# A minibinder along a strand of a DUF3515 domain

The starting design was a 94-residue minibinder that laid one of its strands alongside a strand of its target, a DUF3515 domain-containing protein.

Target sequence: MLSACTHAPEVALAPQASAPVCASAAWPASVSGNTRAATQPEDPSVAAWGDPAIIARCGMDPLAPTTQDCVTVDGVDWVVRPLSDGSAATTYGRDPAIEVLAPGTYGAVPLLLPAFTAVARSLPANGRHCS

Starting binder: QLTLKFSNIDAEEFKKLLKEAILEFLKEKGEEIDEKYLEKKLEEKVKFVEEYINTKNPTYKLFKLPLDSGNELEVFVKVKNGNIEVFLFLHGYQ

This is the structural model for those sequences.
Amino acid sequence: MLSACTHAPEVALAPQASAPVCASAAWPASVSGNTRAATQPEDPSVAAWGDPAIIARCGMDPLAPTTQDCVTVDGVDWVVRPLSDGSAATTYGRDPAIEVLAPGTYGAVPLLLPAFTAVARSLPANGRHCS
Amino acid sequence: QLTLKFSNIDAEEFKKLLKEAILEFLKEKGEEIDEKYLEKKLEEKVKFVEEYINTKNPTYKLFKLPLDSGNELEVFVKVKNGNIEVFLFLHGYQ
């Protein structure tokens, strides 16, 4: 029985988590002042920061064409969607994609996304853009 | 953090008001920046706004300004459909 008091967040690996570009993802040391946290499982394609955790996964399948809820942050396109207790942002126009999940206590998710620009730019572009 | 909102503003007025807001924010936090340096760096924010002000999707750019203390001011500029929001964060404060 796991106690609700402490545990590393459980994170499902993305469909393309084993892609070489995700195996070498250069995740930032901190996000919005929060340092790295452990995940279950530990995998190079996954990273977490803070408590409650901001969670990133590399290896998502590319999003279908869309311009709704699309934002551009430091030249990287993202699709943002609300969650019951936070927000998710997935790179748009990259294959594989990165997904960032952020609890609502961290404010607007686009303000967290500059920390991921380097990893996002390492992902092959597929020619789609916000517009 | 401090959030500023602007609409229907020309580039010189935006630069002036943003400069004044940054200096006041830093003074309140006990921080200093060279004003000539800040003036030069504000041109980057103006150029970003001029390029993207009419985008339909929200477009953000982060600018980092080192302060005399060695701390860093983060300036996020968001533009969408003629509207500007600026978010100020002092690195090392919450």

Binder residues Pro58, Tyr60 and Leu62 made backbone hydrogen bonds along the target's Thr72 to Asp74, while Asn57 and Thr59 met target Thr72. Binder side chains Tyr60, Leu62, Phe76, Phe87 and Phe89 covered a nonpolar helical patch formed by target Pro110, Leu111 and Pro114.

All structures and binding outcomes here are predictions, with no measurements behind them. Each design was compared with the parent sequence, meaning the best one so far. Residues belong to the binder unless marked as the target's.

## The paired strand and the helical patch

The first design, T59Y+Y60W, enlarged Thr59, which rested on target Thr72, and Tyr60, which lay against target Val73, Pro110 and Leu111. It was computed to be strongly unfavorable. No reliable binding arrangement emerged. The larger rings may have crowded the paired strands, though neither could be blamed alone.

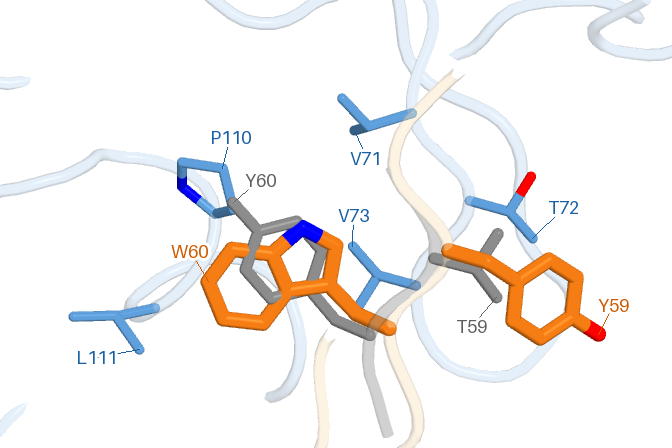
T59Y+Y60W near target Val71, Thr72, Val73, Pro110 and Leu111, with old side chains gray, new ones orange and target residues blue. Only one of the repeated predictions is pictured each time, with dashes for its possible hydrogen bonds; a bond that most other predictions lack is treated as absent in the text.

N57D+F76I altered Asn57, hydrogen-bonded to target Thr72, and Phe76, which touched target Leu111 and Pro114. The pair was computed to be highly unfavorable. The binder could not be placed with confidence, leaving no contacts to distinguish the effect of the added charge from that of the lost ring.

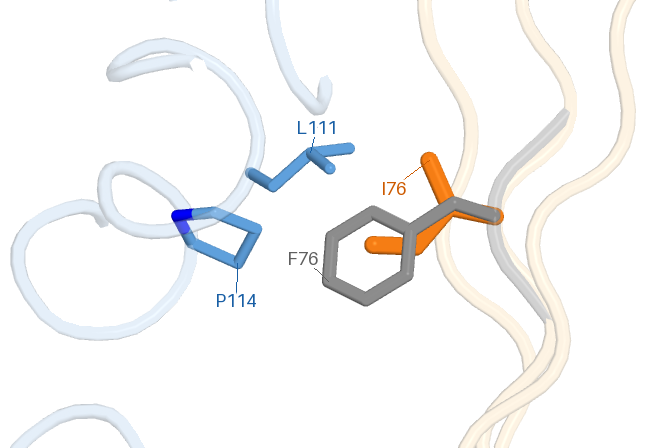
F76I overlaid on the parent sequence's pose, beside target Leu111 and Pro114.

In L62M+F89L, the outgoing Leu62 had contacted target Asp74 and Pro114, and Phe89 had reached target Leu111. The computed effect was strongly unfavorable. Met62 kept leucine's contacts, but Leu89 made no lasting contact and Asn57 lost its bond to target Thr72. Leucine was perhaps too short at position 89.

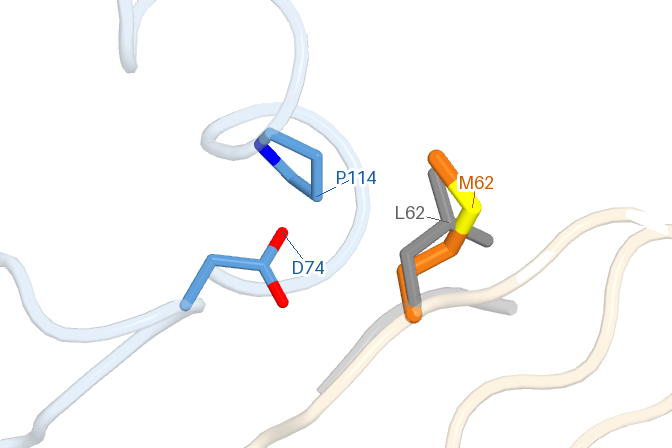
L62M beside target Asp74 and Pro114.

Y60R+F87M+F89L replaced three aromatic residues that all touched target Leu111. This design was computed to be very unfavorable, and its position on the target was uncertain. Removing rings while bringing a charge to a nonpolar patch plausibly undermined the packing.

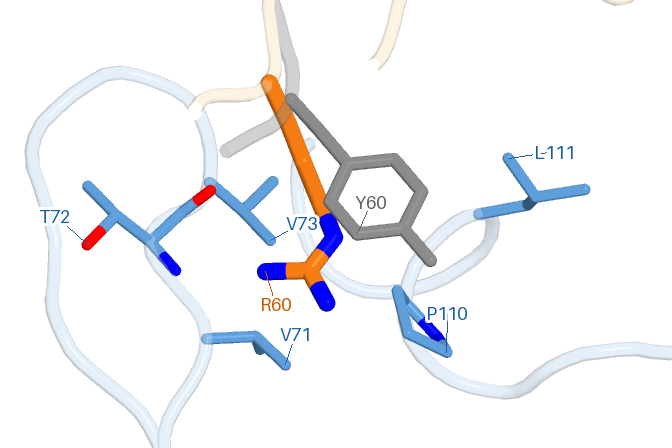
Y60R overlaid on the parent sequence's pose, near target Val73, Pro110 and Leu111.

## The loop leading into the strand

L4V+N57H combined a replacement at Leu4, which had no stable target contact, with one at Asn57, the partner of target Thr72. It was computed to be favorable and became the parent sequence. His57 kept the hydrogen bond, added another to the backbone of target Ser131, and leaned on target Val71 and Cys130. Val4 stayed out of contact, so the likelier contributor was histidine, whose ring offers both polar atoms and a packing surface.

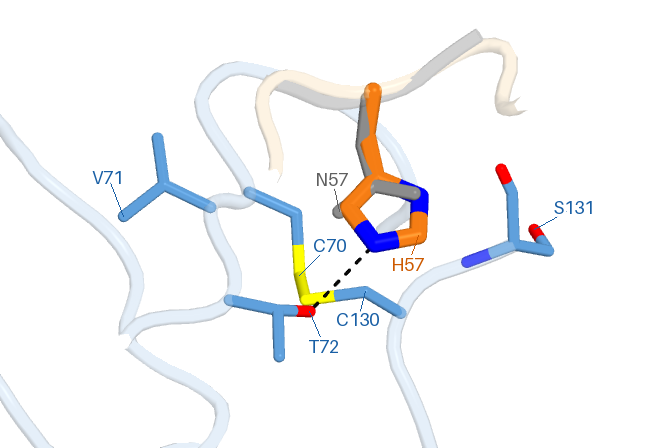
N57H among target Cys70, Val71, Thr72, Cys130 and Ser131.

Next, P58V+L62F changed Pro58, which sat against target Val71, and Leu62, against target Pro114. The result was computed to be strongly unfavorable. Both new residues preserved the old contacts, but His57 parted from target Val71 and Thr59 from target Thr72. Proline restricts the backbone and may have positioned its neighbors.

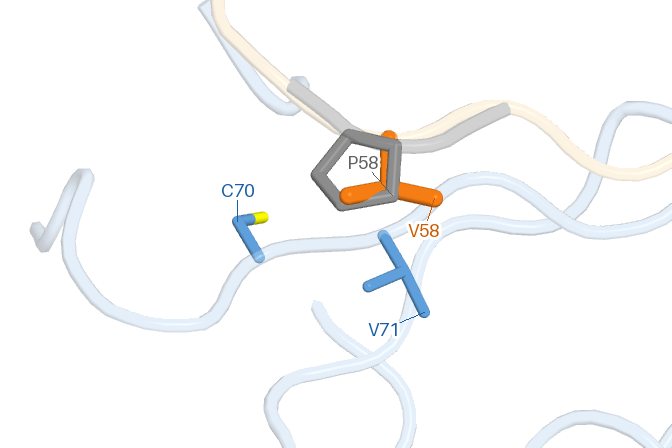
P58V beside target Cys70 and Val71.

P58I+L62Y put isoleucine and tyrosine at those same sites facing target Val71 and Pro114. It too was computed to be very unfavorable. The backbone hydrogen bonds survived, yet His57 again left target Val71, suggesting that a branched nonpolar residue did not reproduce proline's shaping of the loop.

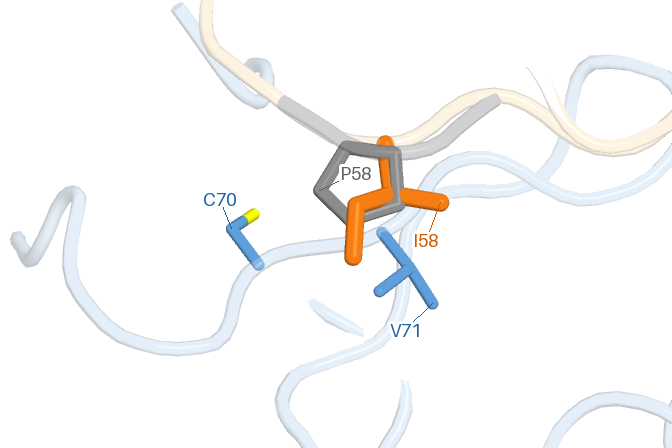
P58I beside target Cys70 and Val71.

With P58T+F89L, the proline on target Val71 was exchanged along with the phenylalanine on target Leu111. The computed outcome was sharply unfavorable. Thr58 retained proline's contacts, whereas Leu89 had no steady hold on the target. A looser loop, lost packing or both could have been responsible.

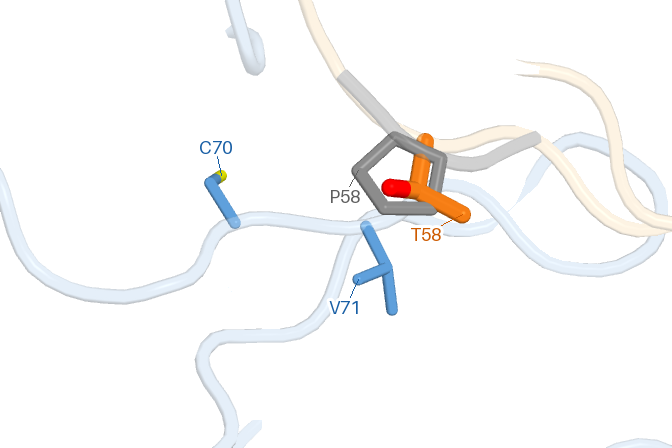
P58T beside target Cys70 and Val71.

Y37E+P58A replaced Tyr37, a helix residue without a regular target partner, and Pro58, next to target Val71. This combination was computed to be highly unfavorable. No dependable complex was predicted. Alanine may have relaxed the loop, or Glu37 may have disturbed the binder's own fold.

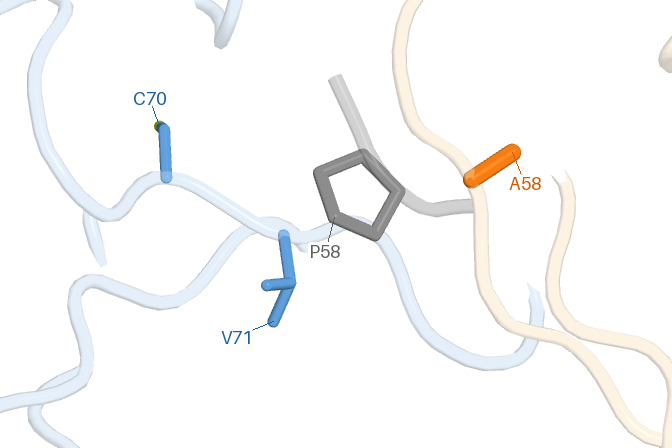
P58A overlaid on the parent sequence's pose, beside target Cys70 and Val71.

P58I+L62F recombined replacements at the residues touching target Val71 and Pro114. It was computed to be unfavorable by a wide margin. Those contacts persisted, but His57 lost target Val71 and Phe89 lost target Leu111, as though the binder's seating had shifted.

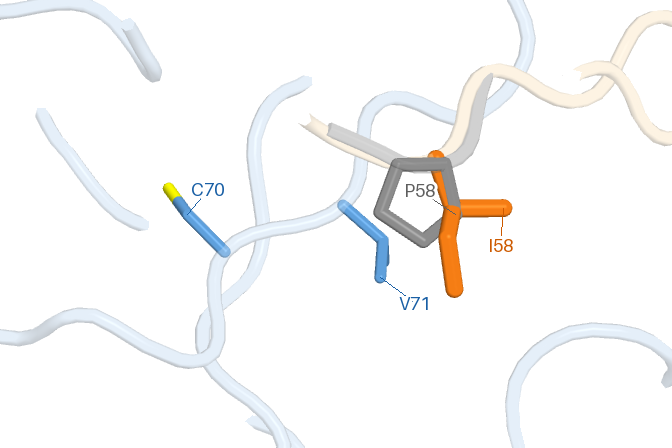
P58I with target Cys70 and Val71.

K45L+H57N changed the noncontacting Lys45 and removed the histidine that met target Val71, Thr72, Cys130 and Ser131. The design was computed to be unfavorable. Asn57 bonded to target Thr72 and touched target Cys130 but missed the other partners. This supported a role for histidine, although Leu45 kept the comparison from being clean.

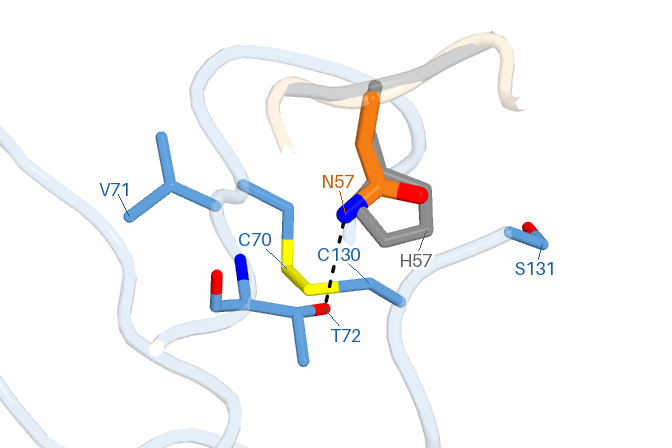
H57N among target Cys70, Val71, Thr72, Cys130 and Ser131.

## Around target Asp74 and across the sheet

Y52N+L62S+L88I changed two residues without stable target contacts, plus Leu62, which touched target Pro114 and bonded through its backbone to target Asp74. The set was computed to be favorable, and all three replacements entered the parent sequence. Ser62 kept both interactions and added a hydrogen bond to target Asp74, while His57 gained target Cys70. A small hydroxyl suits a neighboring carboxylate, making serine a plausible, though not isolated, cause.

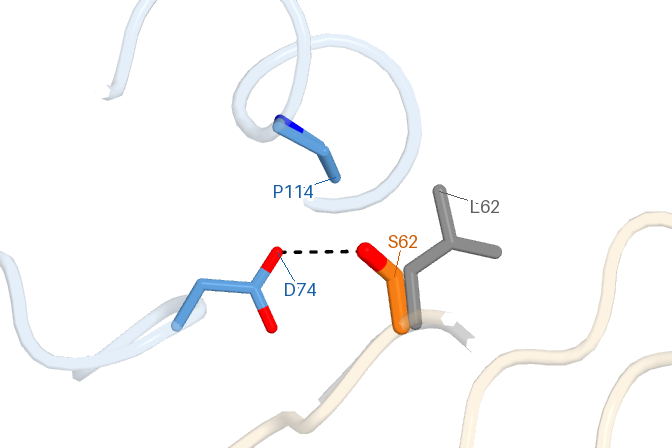
L62S beside target Asp74 and Pro114.

F76W+F87I enlarged Phe76, on target Leu111 and Pro114, and shrank Phe87, which by now only grazed target Leu111. The computed effect was strongly unfavorable. Trp76 spread onto target Val73 and Pro110 as well, but Tyr60 lost target Leu111 and Ile87 had no lasting contact. Tryptophan may have won its extra surface by displacing a neighbor.

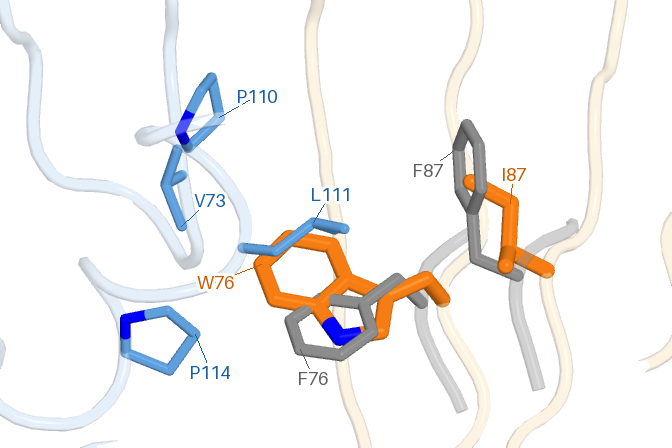
F76W+F87I near target Val73, Pro110, Leu111 and Pro114.

P58I+E74Q+H91F replaced the proline beside target Val71 together with Glu74 and His91, neither of which consistently met the target. It was computed to be unfavorable. Ile58 kept proline's contacts and Phe91 reached target Ser32, but His57 lost target Cys70. The added contact apparently did not offset the other changes.

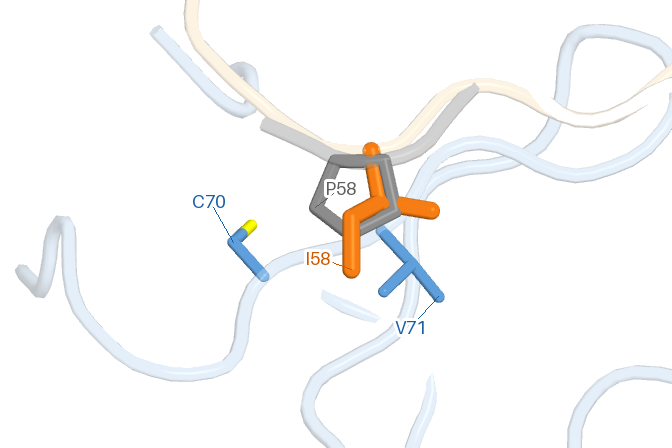
P58I next to target Cys70 and Val71.

In P58M+K61Y+S62N, the outgoing residues were Pro58 on target Val71, Lys61 brushing target Asp74, and Ser62 bonded to that aspartate. This design was computed to be very unfavorable. Met58 and Tyr61 matched their predecessors' contacts, but Asn62 lacked serine's extra hydrogen bond and Phe89 left target Leu111. These losses may have compounded the removal of proline.

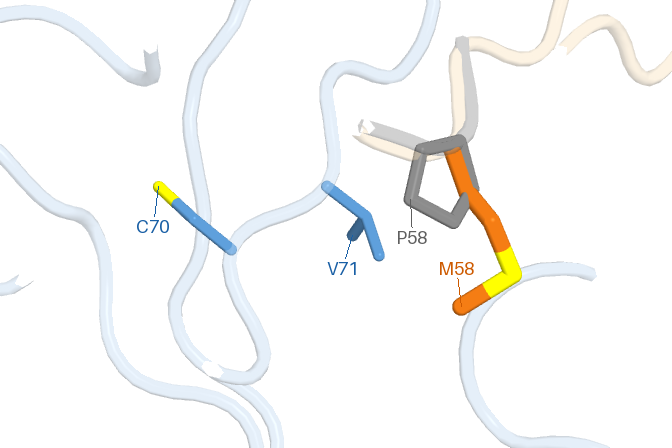
P58M beside target Cys70 and Val71.

## The middle of the strand and its nonpolar neighbors

T59I+Y60S exchanged Thr59, on target Thr72, and Tyr60, spanning target Val73, Pro110 and Leu111. The pair was computed to be unfavorable. Ile59 kept its contact and Ser60 maintained the strand pairing, but position 60 no longer reached the target helix, and Ser62 lost its extra bond to target Asp74. Additional packing by Phe76 and Phe87 seemingly could not make up the difference.

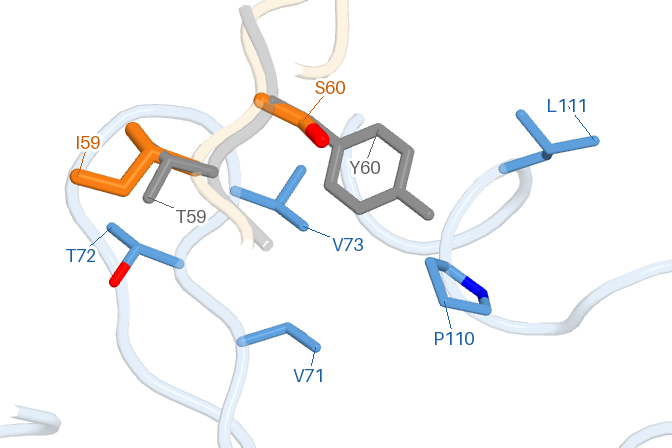
T59I+Y60S near target Val71, Thr72, Val73, Pro110 and Leu111.

Y60L+F89L put leucine in place of two rings that touched target Leu111. The computed result was unfavorable. Leu60 held the backbone bonds and target Val73, but neither leucine reached the target helix. Phe87 settled onto target Leu111, while His57 lost target Cys70. Nonpolar character without sufficient reach appeared inadequate.

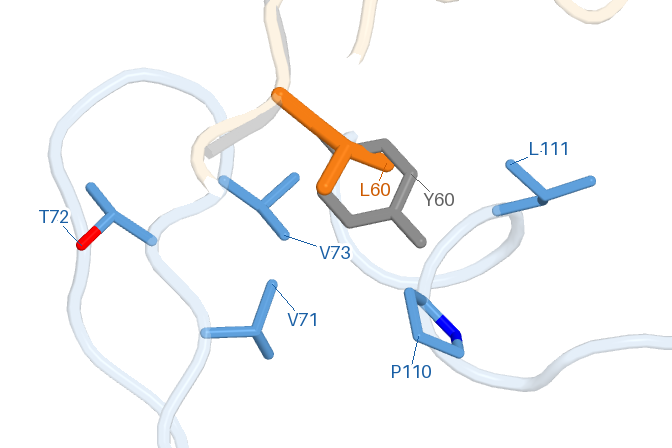
Y60L near target Val71, Thr72, Val73, Pro110 and Leu111.

T59H+S62F+F87I altered Thr59 on target Thr72, Ser62 on target Asp74 and Pro114, and Phe87 at the fringe of target Leu111. It was computed to be roughly neutral, and the parent sequence was retained. His59 kept its contact and Ile87 packed against target Leu111. Serine's extra hydrogen bond disappeared, but Lys61 formed a salt bridge with target Asp74, so gains and losses may have canceled.

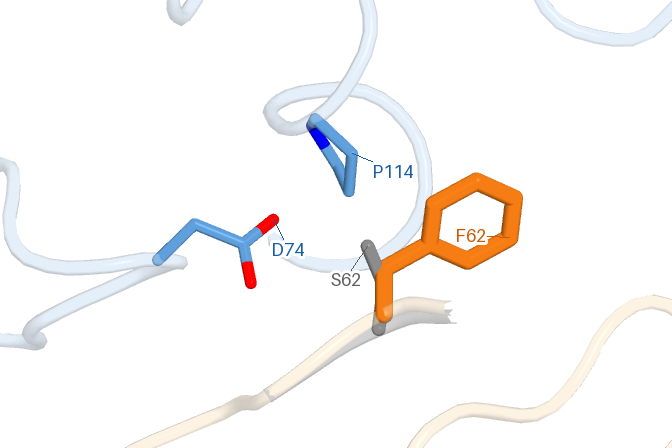
S62F beside target Asp74 and Pro114.

K61G+F76I removed the lysine side chain that skimmed target Asp74 and the ring lying on target Leu111 and Pro114. The design was computed to be favorable, and both replacements were kept. Ile76 preserved the ring's contacts, and Gly61 remained marginal. Tyr60 gained target Val71, Phe87 engaged target Leu111 as Phe89 released it, and His57 regained a bond to the backbone of target Ser131. Smaller side chains may have let the sheet settle better. F76I had earlier fared poorly alongside N57D, so its value probably depended on context.

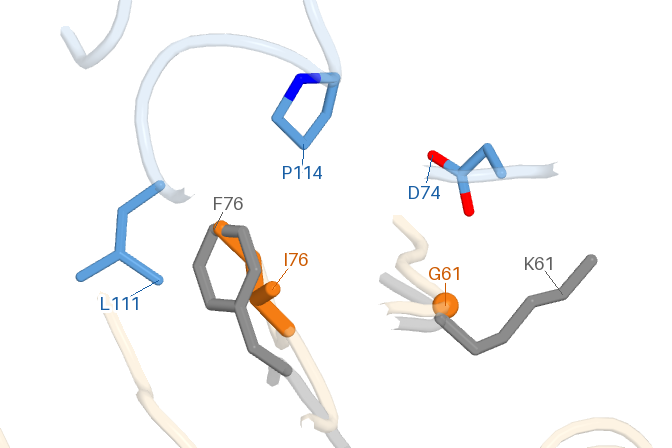
K61G+F76I near target Asp74, Leu111 and Pro114.

## The interface as a whole

That last design was the best overall, carrying L4V+Y52N+N57H+K61G+L62S+F76I+L88I. It was computed to be far more favorable than the start, with a confidently predicted interface in which His91 also touched target Ser32 and Gly33.

Final binder: QLTVKFSNIDAEEFKKLLKEAILEFLKEKGEEIDEKYLEKKLEEKVKFVEENINTKHPTYGSFKLPLDSGNELEVIVKVKNGNIEVFIFLHGYQ

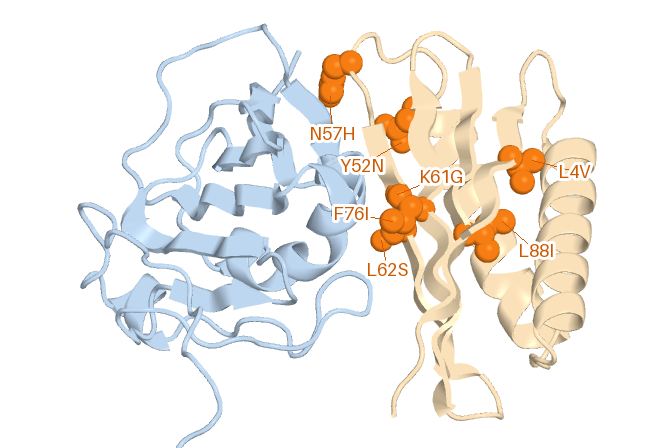
The final complex, with the target pale blue, the binder pale orange and side chains that differ from the start as orange spheres.

Against this target, the predictions favored a binder whose backbone paired with target Thr72 to Asp74, with Thr59 resting on target Thr72. In the loop, they favored histidine at 57, for both packing and hydrogen bonding, and proline at 58. Along the strand, they preferred tyrosine at 60, long enough to reach the target helix, and a small hydrogen-bond donor at 62, although phenylalanine there was tolerated in one combination. Target Leu111 and Pro114 called for nonpolar cover, supplied by Ile76 and Phe87.

The replacements to avoid were those of Pro58 or Tyr60, tryptophan at 76 and leucine at 89. Every design containing one was computed to be unfavorable, although none of these replacements was tried alone.